Scientist: The target is bacterial phosphoribosyl-ATP pyrophosphatase, with this sequence: MNNEQSLAFLSKLEKVIQDRLQNPSEESYTSKIAQKGVNKVAQKVGEEAVETVIEAVNGTEELLKEEAADLIYHLLLLLNYKGLELKDIVKVLEKRHS

The starting minibinder is: EPEPETESELLARKTRELERLIAASIPELRPIYQGHLDAGRSLHETDPGVMTANAFEVHLNVLIAVAKKYNAKAARAAQ

The two are predicted to dock like this:
Amino acid sequence: MNNEQSLAFLSKLEKVIQDRLQNPSEESYTSKIAQKGVNKVAQKVGEEAVETVIEAVNGTEELLKEEAADLIYHLLLLLNYKGLELKDIVKVLEKRHS
Amino acid sequence: EPEPETESELLARKTRELERLIAASIPELRPIYQGHLDAGRSLHETDPGVMTANAFEVHLNVLIAVAKKYNAKAARAAQ
């Protein structure tokens, strides 16, 4: 997968998350976490962030990639839970670095 | 029925649980956990309108969950 395809996957993942929030399922991890409420969704973001710090400071490249991927996933989930999209965050970043 | 914990009692209980988990963690991770605990507690104490009791509880839950996970990993690796 080239860089453009890899970054475009974040858009696809965001749409999957949106679908799981709009169409809850007992078998969907995303649905189960979201059903527990905002404190749980926010807690998962915090957990993955601390785990990413741990693996960066005292872990391996392999584990760091795993925790960073989990952090990205749960951040997208939290944003969607709050009615935001990734593009809203990108606009903030563009303003800061343009 | 037992009386519900106050907000202050709940935060104190979770802080003590976290402190026990930190003490049981490998030495390399203790400063990471302690730093997060100290920062969250200090912000809650000095600016409770920003770091509300609800936010501080979520912060404590984060650290408790991570410390439990990594303590279990360390215990398995030591077997």
């Amino acid at each position: 997968m080239n860089n453009e395809q890899s970054l475009a996957f974040l858009s696809k993942l965001e749409k999957v998350i949106q679908d799981r929030l709009q169409n809850p399922s007992e078998e969907s991890y995303t649905s189960k976490i979201a059903q527990k409420g905002v404190n749980k969704v926010a807690q998962k973001v915090g957990e993955e962030a601390v785990e990413t710090v741990i693996e960066a400071v005292n872990g391996t490249e392999e584990l760091l990639k795993e925790e960073a991927a989990d952090l990205i996933y749960h951040l997208l989930l939290l944003l969607n839970y709050k009615g935001l999209e990734l593009k809203d965050i990108v606009k903030v970043l563009e303003k800061r670095h343009s | 029925e037992p009386e519900p914990e106050t907000e202050s009692e709940l935060l104190a209980r979770k802080t003590r649980e976290l402190e026990r988990l930190i003490a049981a963690s490998i030495p390399e991770l203790r400063p990471i956990y302690q730093g997060h605990l100290d920062a969250g507690r200090s912000l809650h104490e000095t600016d409770p309108g920003v770091m509300t009791a609800n936010a501080f509880e979520v912060h404590l839950n984060v650290l408790i969950a991570v410390a439990k996970k990594y303590n279990a990993k360390a215990a398995r690796a030591a077997q």

Colleague: Every structure here, and every gain, loss or tie, is computed rather than measured.

Scientist: Does Y70L, in the binder's third helix, make the association with the target less stable?

Colleague: Yes, it is predicted to become less stable. The tyrosine lies against target E51, I54 and E55 and hydrogen-bonds to E55. Leucine has no hydroxyl and keeps only the nonpolar contact with I54. The salt bridges from binder K69 to target E67 and from binder K73 to target E55 also disappear.

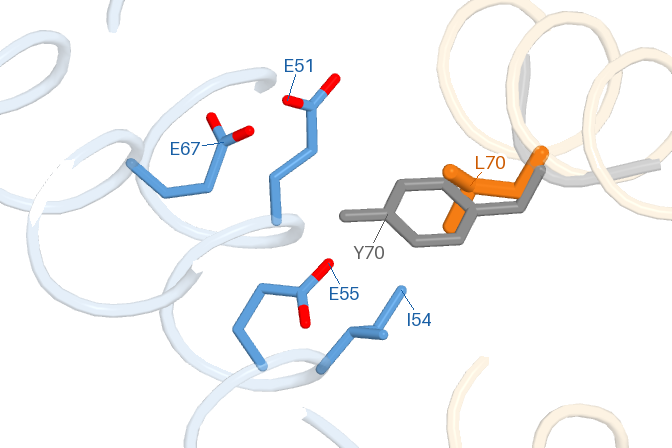
Y70L is shown near target E51, I54, E55 and E67, with the old side chain gray, the new one orange and target residues blue. Here and below, any dashes link polar atoms that lie close in one sampled model; the text follows the consensus of the predictions, so the two can differ.

Scientist: I'd welcome your opinion on whether K69H, next door, pushes affinity up or down.

Colleague: Down, in the prediction. Lysine rests against target E51 and forms salt bridges with E51 and E67. Histidine, shorter and mostly uncharged, only grazes E51, so this acidic patch seems to need reach and positive charge.

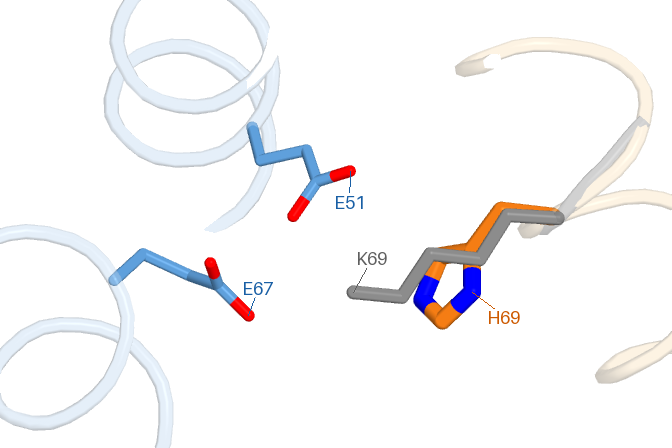
K69H is shown with target E51 and E67.

Scientist: Does Y70K strengthen binding?

Colleague: No, predicted binding gets weaker. Lysine keeps the contact with target I54 and makes a salt bridge with E55, but gives up the ring's contact with E51. Binder K69 and K73 again lose their bridges to target E67 and E55. Charge apparently cannot replace the broad ring.

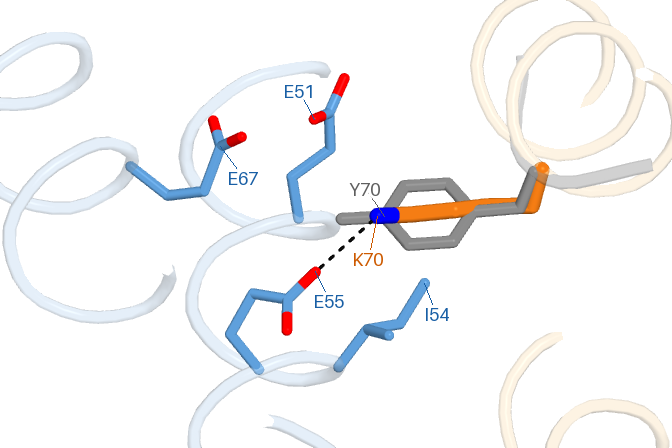
Y70K is shown with target E51, I54, E55 and E67.

Scientist: Does the mutant with L29F, N61T and Y70N hold onto the target as well as the starting design?

Colleague: No, it is predicted to hold on far less well. Originally, L29 in the binder's second helix touches target I54, N61 in the third touches Q43, and Y70 covers E51, I54 and E55. The mutant cannot be placed reliably on the target, so there are no new contacts to read, and no single change can be blamed.

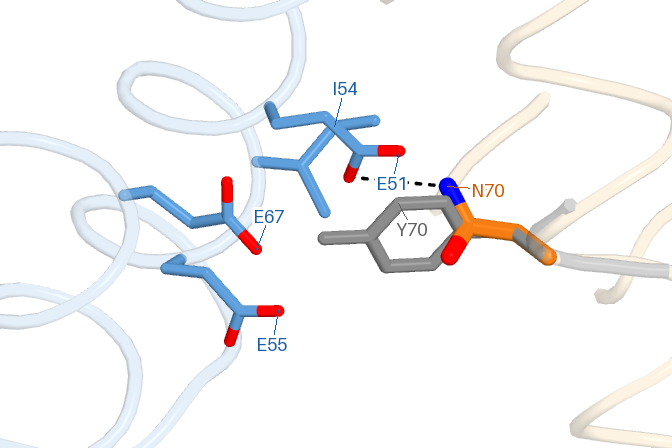
Y70N is shown with target E51, I54, E55 and E67.

Scientist: Do E28K, H36Y and V62R together make the association less stable?

Colleague: Yes, the computed association is far less stable. Beforehand, binder E28 touches target N58, H36 brushes V50, and V62, in the third helix, sits against Q43, G46 and E47. Afterwards the binder's position is uncertain, and this mutant alone cannot tell us which change is responsible.

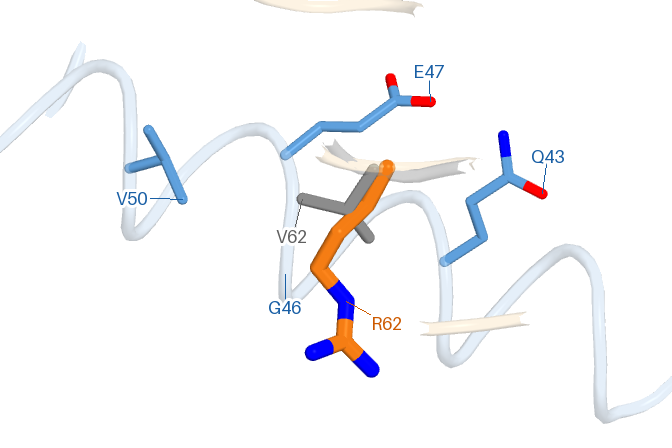
V62R is shown with target Q43, G46, E47 and V50.

Scientist: Would you expect Y70A to push affinity up or down?

Colleague: Down, by the prediction. Alanine's methyl group makes no lasting contact where tyrosine covered target E51, I54 and E55. Binder K69 also stops lying against target E51 and loses its bridge to E67, while binder K73 loses its bridge to E55. The ring may help position those lysines.

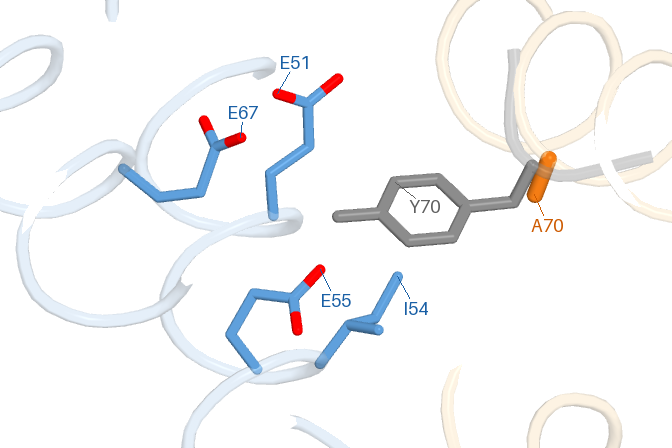
Y70A is shown with target E51, I54, E55 and E67.

Scientist: Does V62R on its own strengthen binding?

Colleague: No, predicted binding gets far weaker, again without a trustworthy pose. This change is therefore enough to cause a drop like that of the triple mutant containing it. Valine faces target G46, which has no side chain, between Q43 and E47. I infer that the helices come too close there for arginine, despite the acidic neighbor.

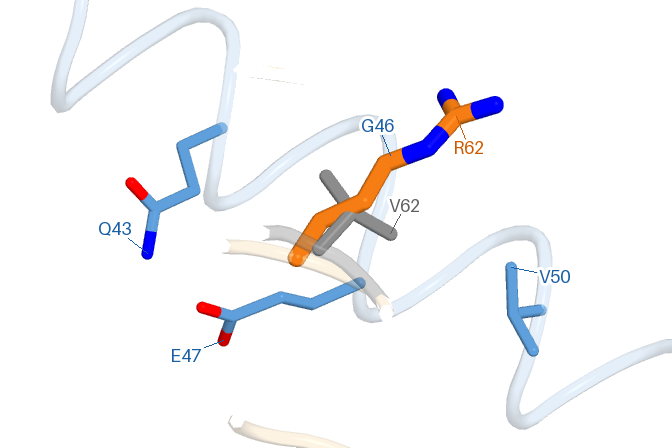
V62R is shown with target Q43, G46, E47 and V50.

Scientist: With V62Y, L63M and A65Q, all in the third helix, does the binder still hold on as well?

Colleague: No, it holds on less well in the model. Tyrosine keeps valine's contacts and adds target V50, and methionine settles against V50 where leucine only brushed it. Binder I32 gains target V57, and binder V58 gains target A42. Glutamine, however, only skims target Q43 and E47, where alanine sat snugly against E47. Larger side chains may hold the helices apart, but their effects cannot be separated.

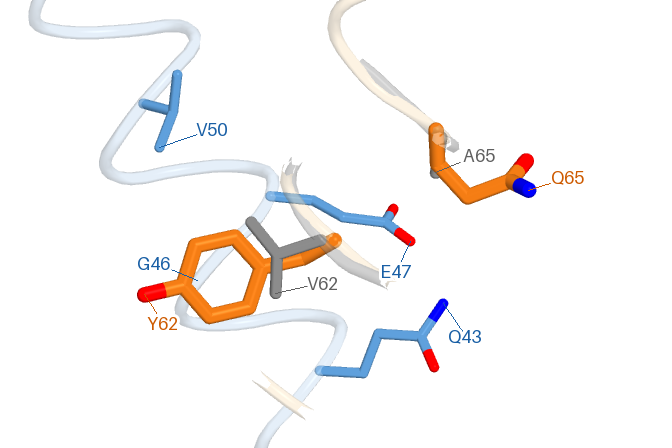
V62Y and A65Q are shown with target Q43, G46, E47 and V50.

Scientist: Does L29N make the association less stable?

Colleague: No, the predicted association becomes more stable, and this is now the best design so far. The binder trades leucine's contact with target I54 for a hydrogen bond to target N58. Binder E28 gains a backbone hydrogen bond to N58, and binder I32 meets target V53 and V57, although binder K69 loses its bridge to target E67. A small amide plausibly suits this polar spot and lets the second helix seat better.

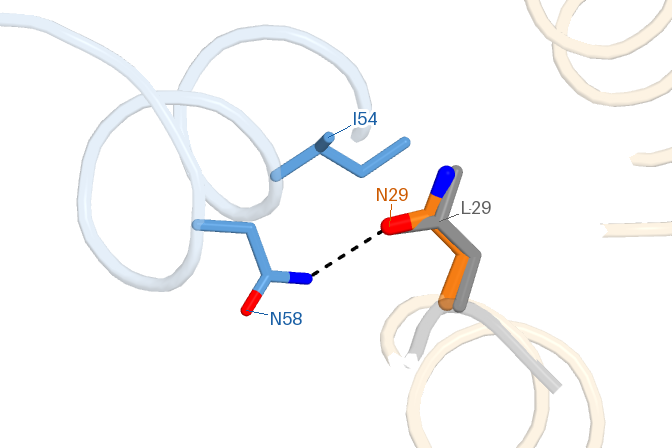
L29N is shown with target I54 and N58.

Scientist: With N29 carried forward, does K69V push affinity up or down?

Colleague: The computed affinity goes down. Lysine still lies along target E51 and pairs with its charge. Valine is short and neutral, and keeps no persistent contact with the target.

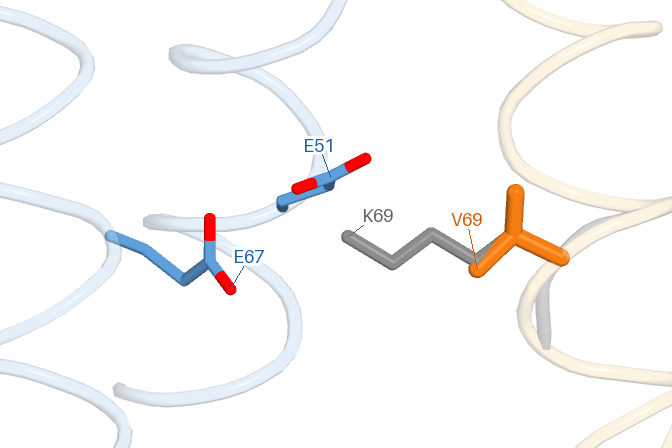
K69V is shown with target E51 and E67.

Scientist: Does V62H strengthen binding?

Colleague: No, modelled binding gets weaker. Histidine touches target Q43, G46 and E47, just as valine does. Binder V58 gains target A42, while binder I32 loses target V57. Those contacts don't clearly explain the loss, though crowding opposite the glycine would fit the arginine and tyrosine mutants too.

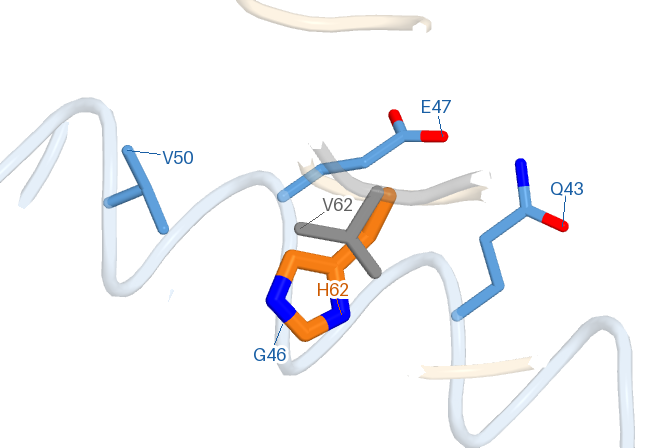
V62H is shown with target Q43, G46, E47 and V50.

Scientist: Does the K69Q mutant hold on as well as the best design so far?

Colleague: No, it is expected to hold on less well. Glutamine is fairly long and polar, but cannot form lysine's salt bridge and makes only glancing contact with target E51. Binder I32 also loses target V53. As with histidine and valine, the missing charge is a likely cause.

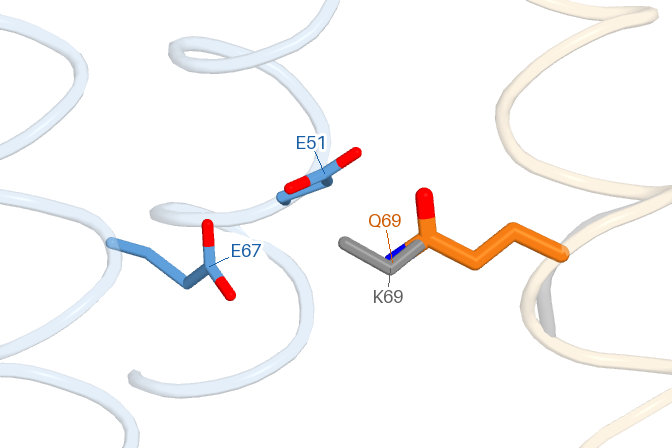
K69Q is shown with target E51 and E67.

Scientist: Does H36F, in the second helix, make the association less stable?

Colleague: No, it is predicted to become more stable, making this the best design so far. Histidine scarcely reaches target V50, whereas phenylalanine lies against both V50 and V53, even as binder I32 gives up V53. A nonpolar ring is probably a better cover for these valines than a polar one.

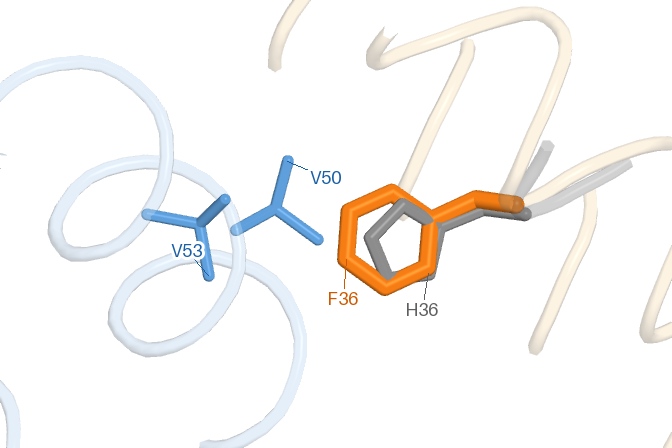
H36F is shown with target V50 and V53.

Scientist: Starting from that design, which way do E28K, F36T and K69V together push affinity?

Colleague: Down, according to the model. Binder K28 keeps the backbone hydrogen bond to target N58, adds one to N58's backbone and rests against that residue. But T36 lets go of target V50 and V53, and V69 lets go of E51. K69V was already unfavorable alone, and the threonine's share is not isolated.

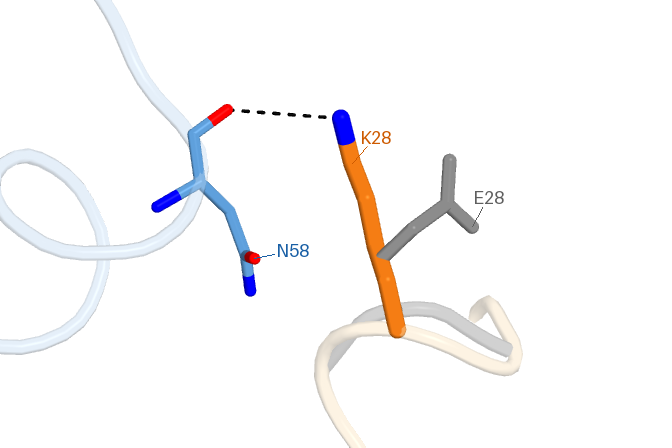
E28K is shown with target N58.

Scientist: Does E28K by itself strengthen binding?

Colleague: No, predicted binding stays about the same, so it is not kept. Lysine again adds a hydrogen bond and closer contact with target N58, without evident benefit. This suggests that the preceding loss came from the changes at binder positions 36 and 69.

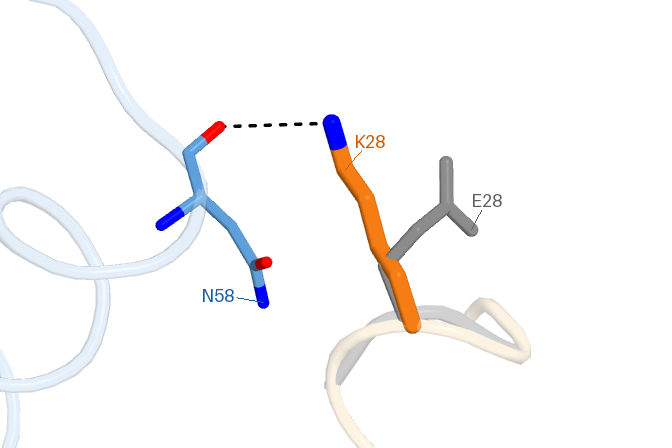
E28K is shown with target N58.

Scientist: Does the V66K mutant, changed in the third helix, still hold on as well?

Colleague: No, its predicted hold is far weaker. Lysine keeps valine's contacts with target E47, V50 and E51 and adds salt bridges to both glutamates, while binder V62 gains target V50. However, binder L63 loses its contact with target V50, and binder A65 loses target E47. Burying a long, charged side chain in the middle of the interface may cost more than the bridges repay.

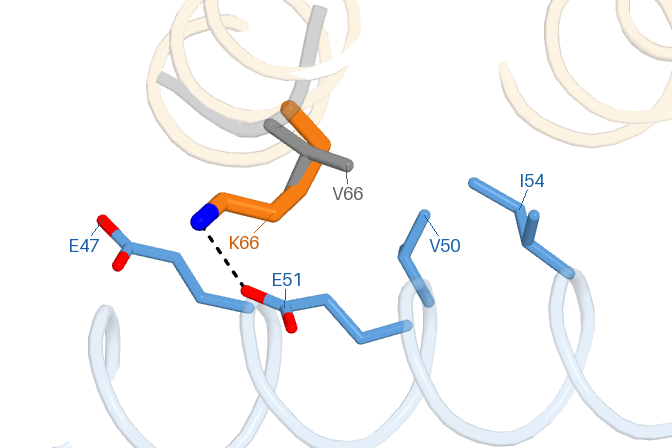
V66K is shown with target E47, V50, E51 and I54.

Scientist: Do E28K, S42E and V62A together make the association less stable?

Colleague: No, the computed association becomes more stable, and all three are carried into the best design so far. Binder K28 makes its added contacts with target N58, and position 42, in the second helix, stays clear of the target as either serine or glutamate. Alanine keeps target G46 and E47 but releases Q43, and binder V58 gains target A42. Since E28K alone was neutral, a closer fit at 62 is an appealing explanation, but neither V62A nor S42E is tested separately.

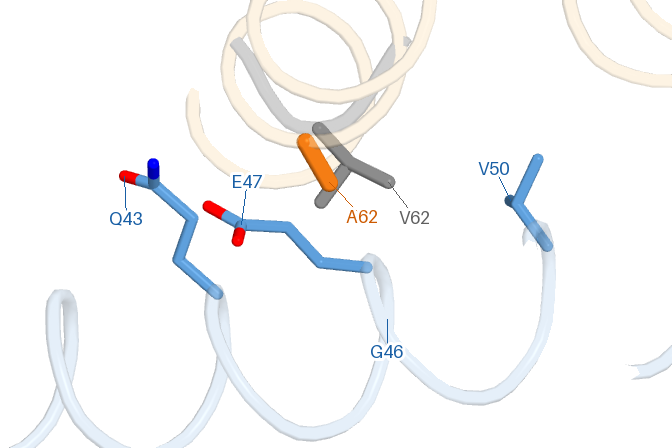
V62A is shown with target Q43, G46, E47 and V50.

Scientist: What is your view of K28Q, F36L and L63A together: affinity up or down?

Colleague: Far down, in the prediction. Glutamine retains only the backbone hydrogen bond to target N58. Leucine at 36 reaches target V50 but not V53, alanine at 63 no longer reaches V50, and binder I32 loses target V57. Thinner coverage of the target's valines is a plausible cause, though no one change can be singled out.

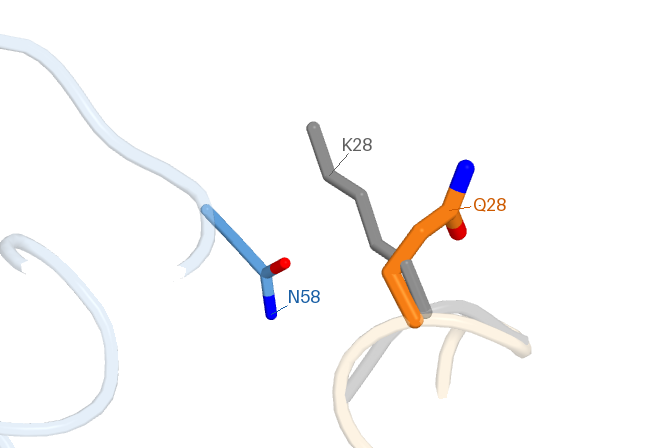
K28Q is shown with target N58.

Scientist: Does Y70P strengthen binding?

Colleague: No, predicted binding gets weaker. Proline keeps none of tyrosine's contacts with target E51, I54 and E55, and binder K69 no longer lies against target E51. Proline also lacks the backbone amide hydrogen that a helix relies on, so it may distort this stretch.

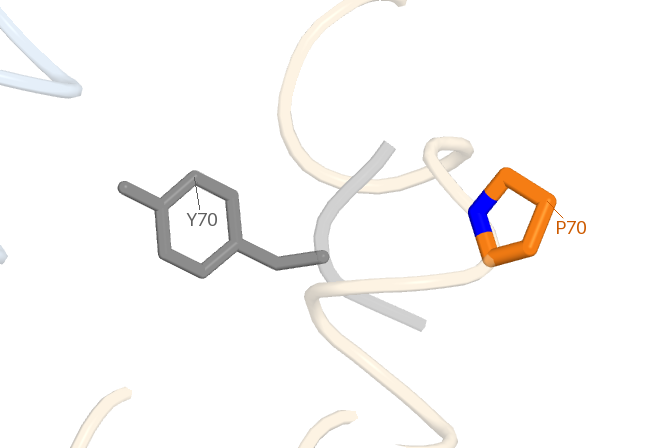
Y70P is shown with the old binder laid onto the new pose, and no target residue is close enough to be drawn.

Scientist: Which design is best overall?

Colleague: The one carrying E28K, L29N, H36F, S42E and V62A. It is predicted to bind far better than the starting design, with a confidently modelled interface. Its sequence is: EPEPETESELLARKTRELERLIAASIPKNRPIYQGFLDAGRELHETDPGVMTANAFEVHLNALIAVAKKYNAKAARAAQ

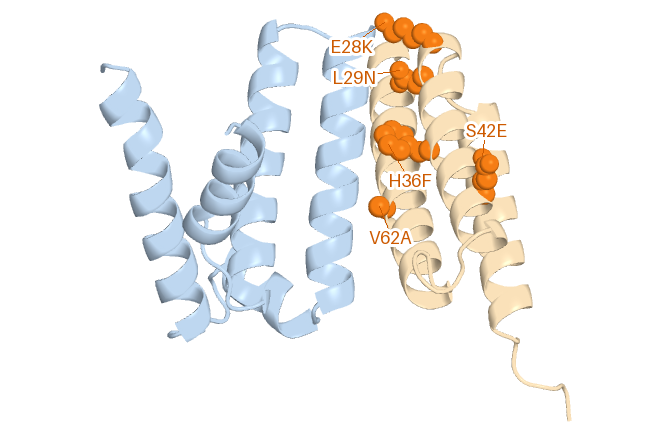
The final complex is shown with the target pale blue, the binder pale orange and the side chains that differ from the start as orange spheres.

Scientist: So what does this target want from a binder?

Colleague: The predictions favor nonpolar cover for target V50, V53, I54 and V57, supplied by binder I32, Y33, F36, L63 and V66, with phenylalanine preferred to histidine at 36. At the acidic patch, they favor binder K69 paired with target E51, and binder Y70, whose ring spans target E51, I54 and E55 and whose hydroxyl can bond to E55. Near target N58, they favor a small hydrogen-bonding side chain, binder N29, while position 28 accepts glutamate or lysine.

Opposite target G46 and E47, small residues appear to fit best, with alanine at binder positions 62 and 65 in the final design. Binder N54, V58 and N61 complete the interface around target N39, A42 and Q43, though none is varied alone.

The predictions argue against bulk at binder position 62, lysine at 66, neutral residues at 69, replacing Y70 and, less directly, trimming the side chains that cover the valines. Even on this glutamate-rich surface, they favor a close fit over an extra salt bridge.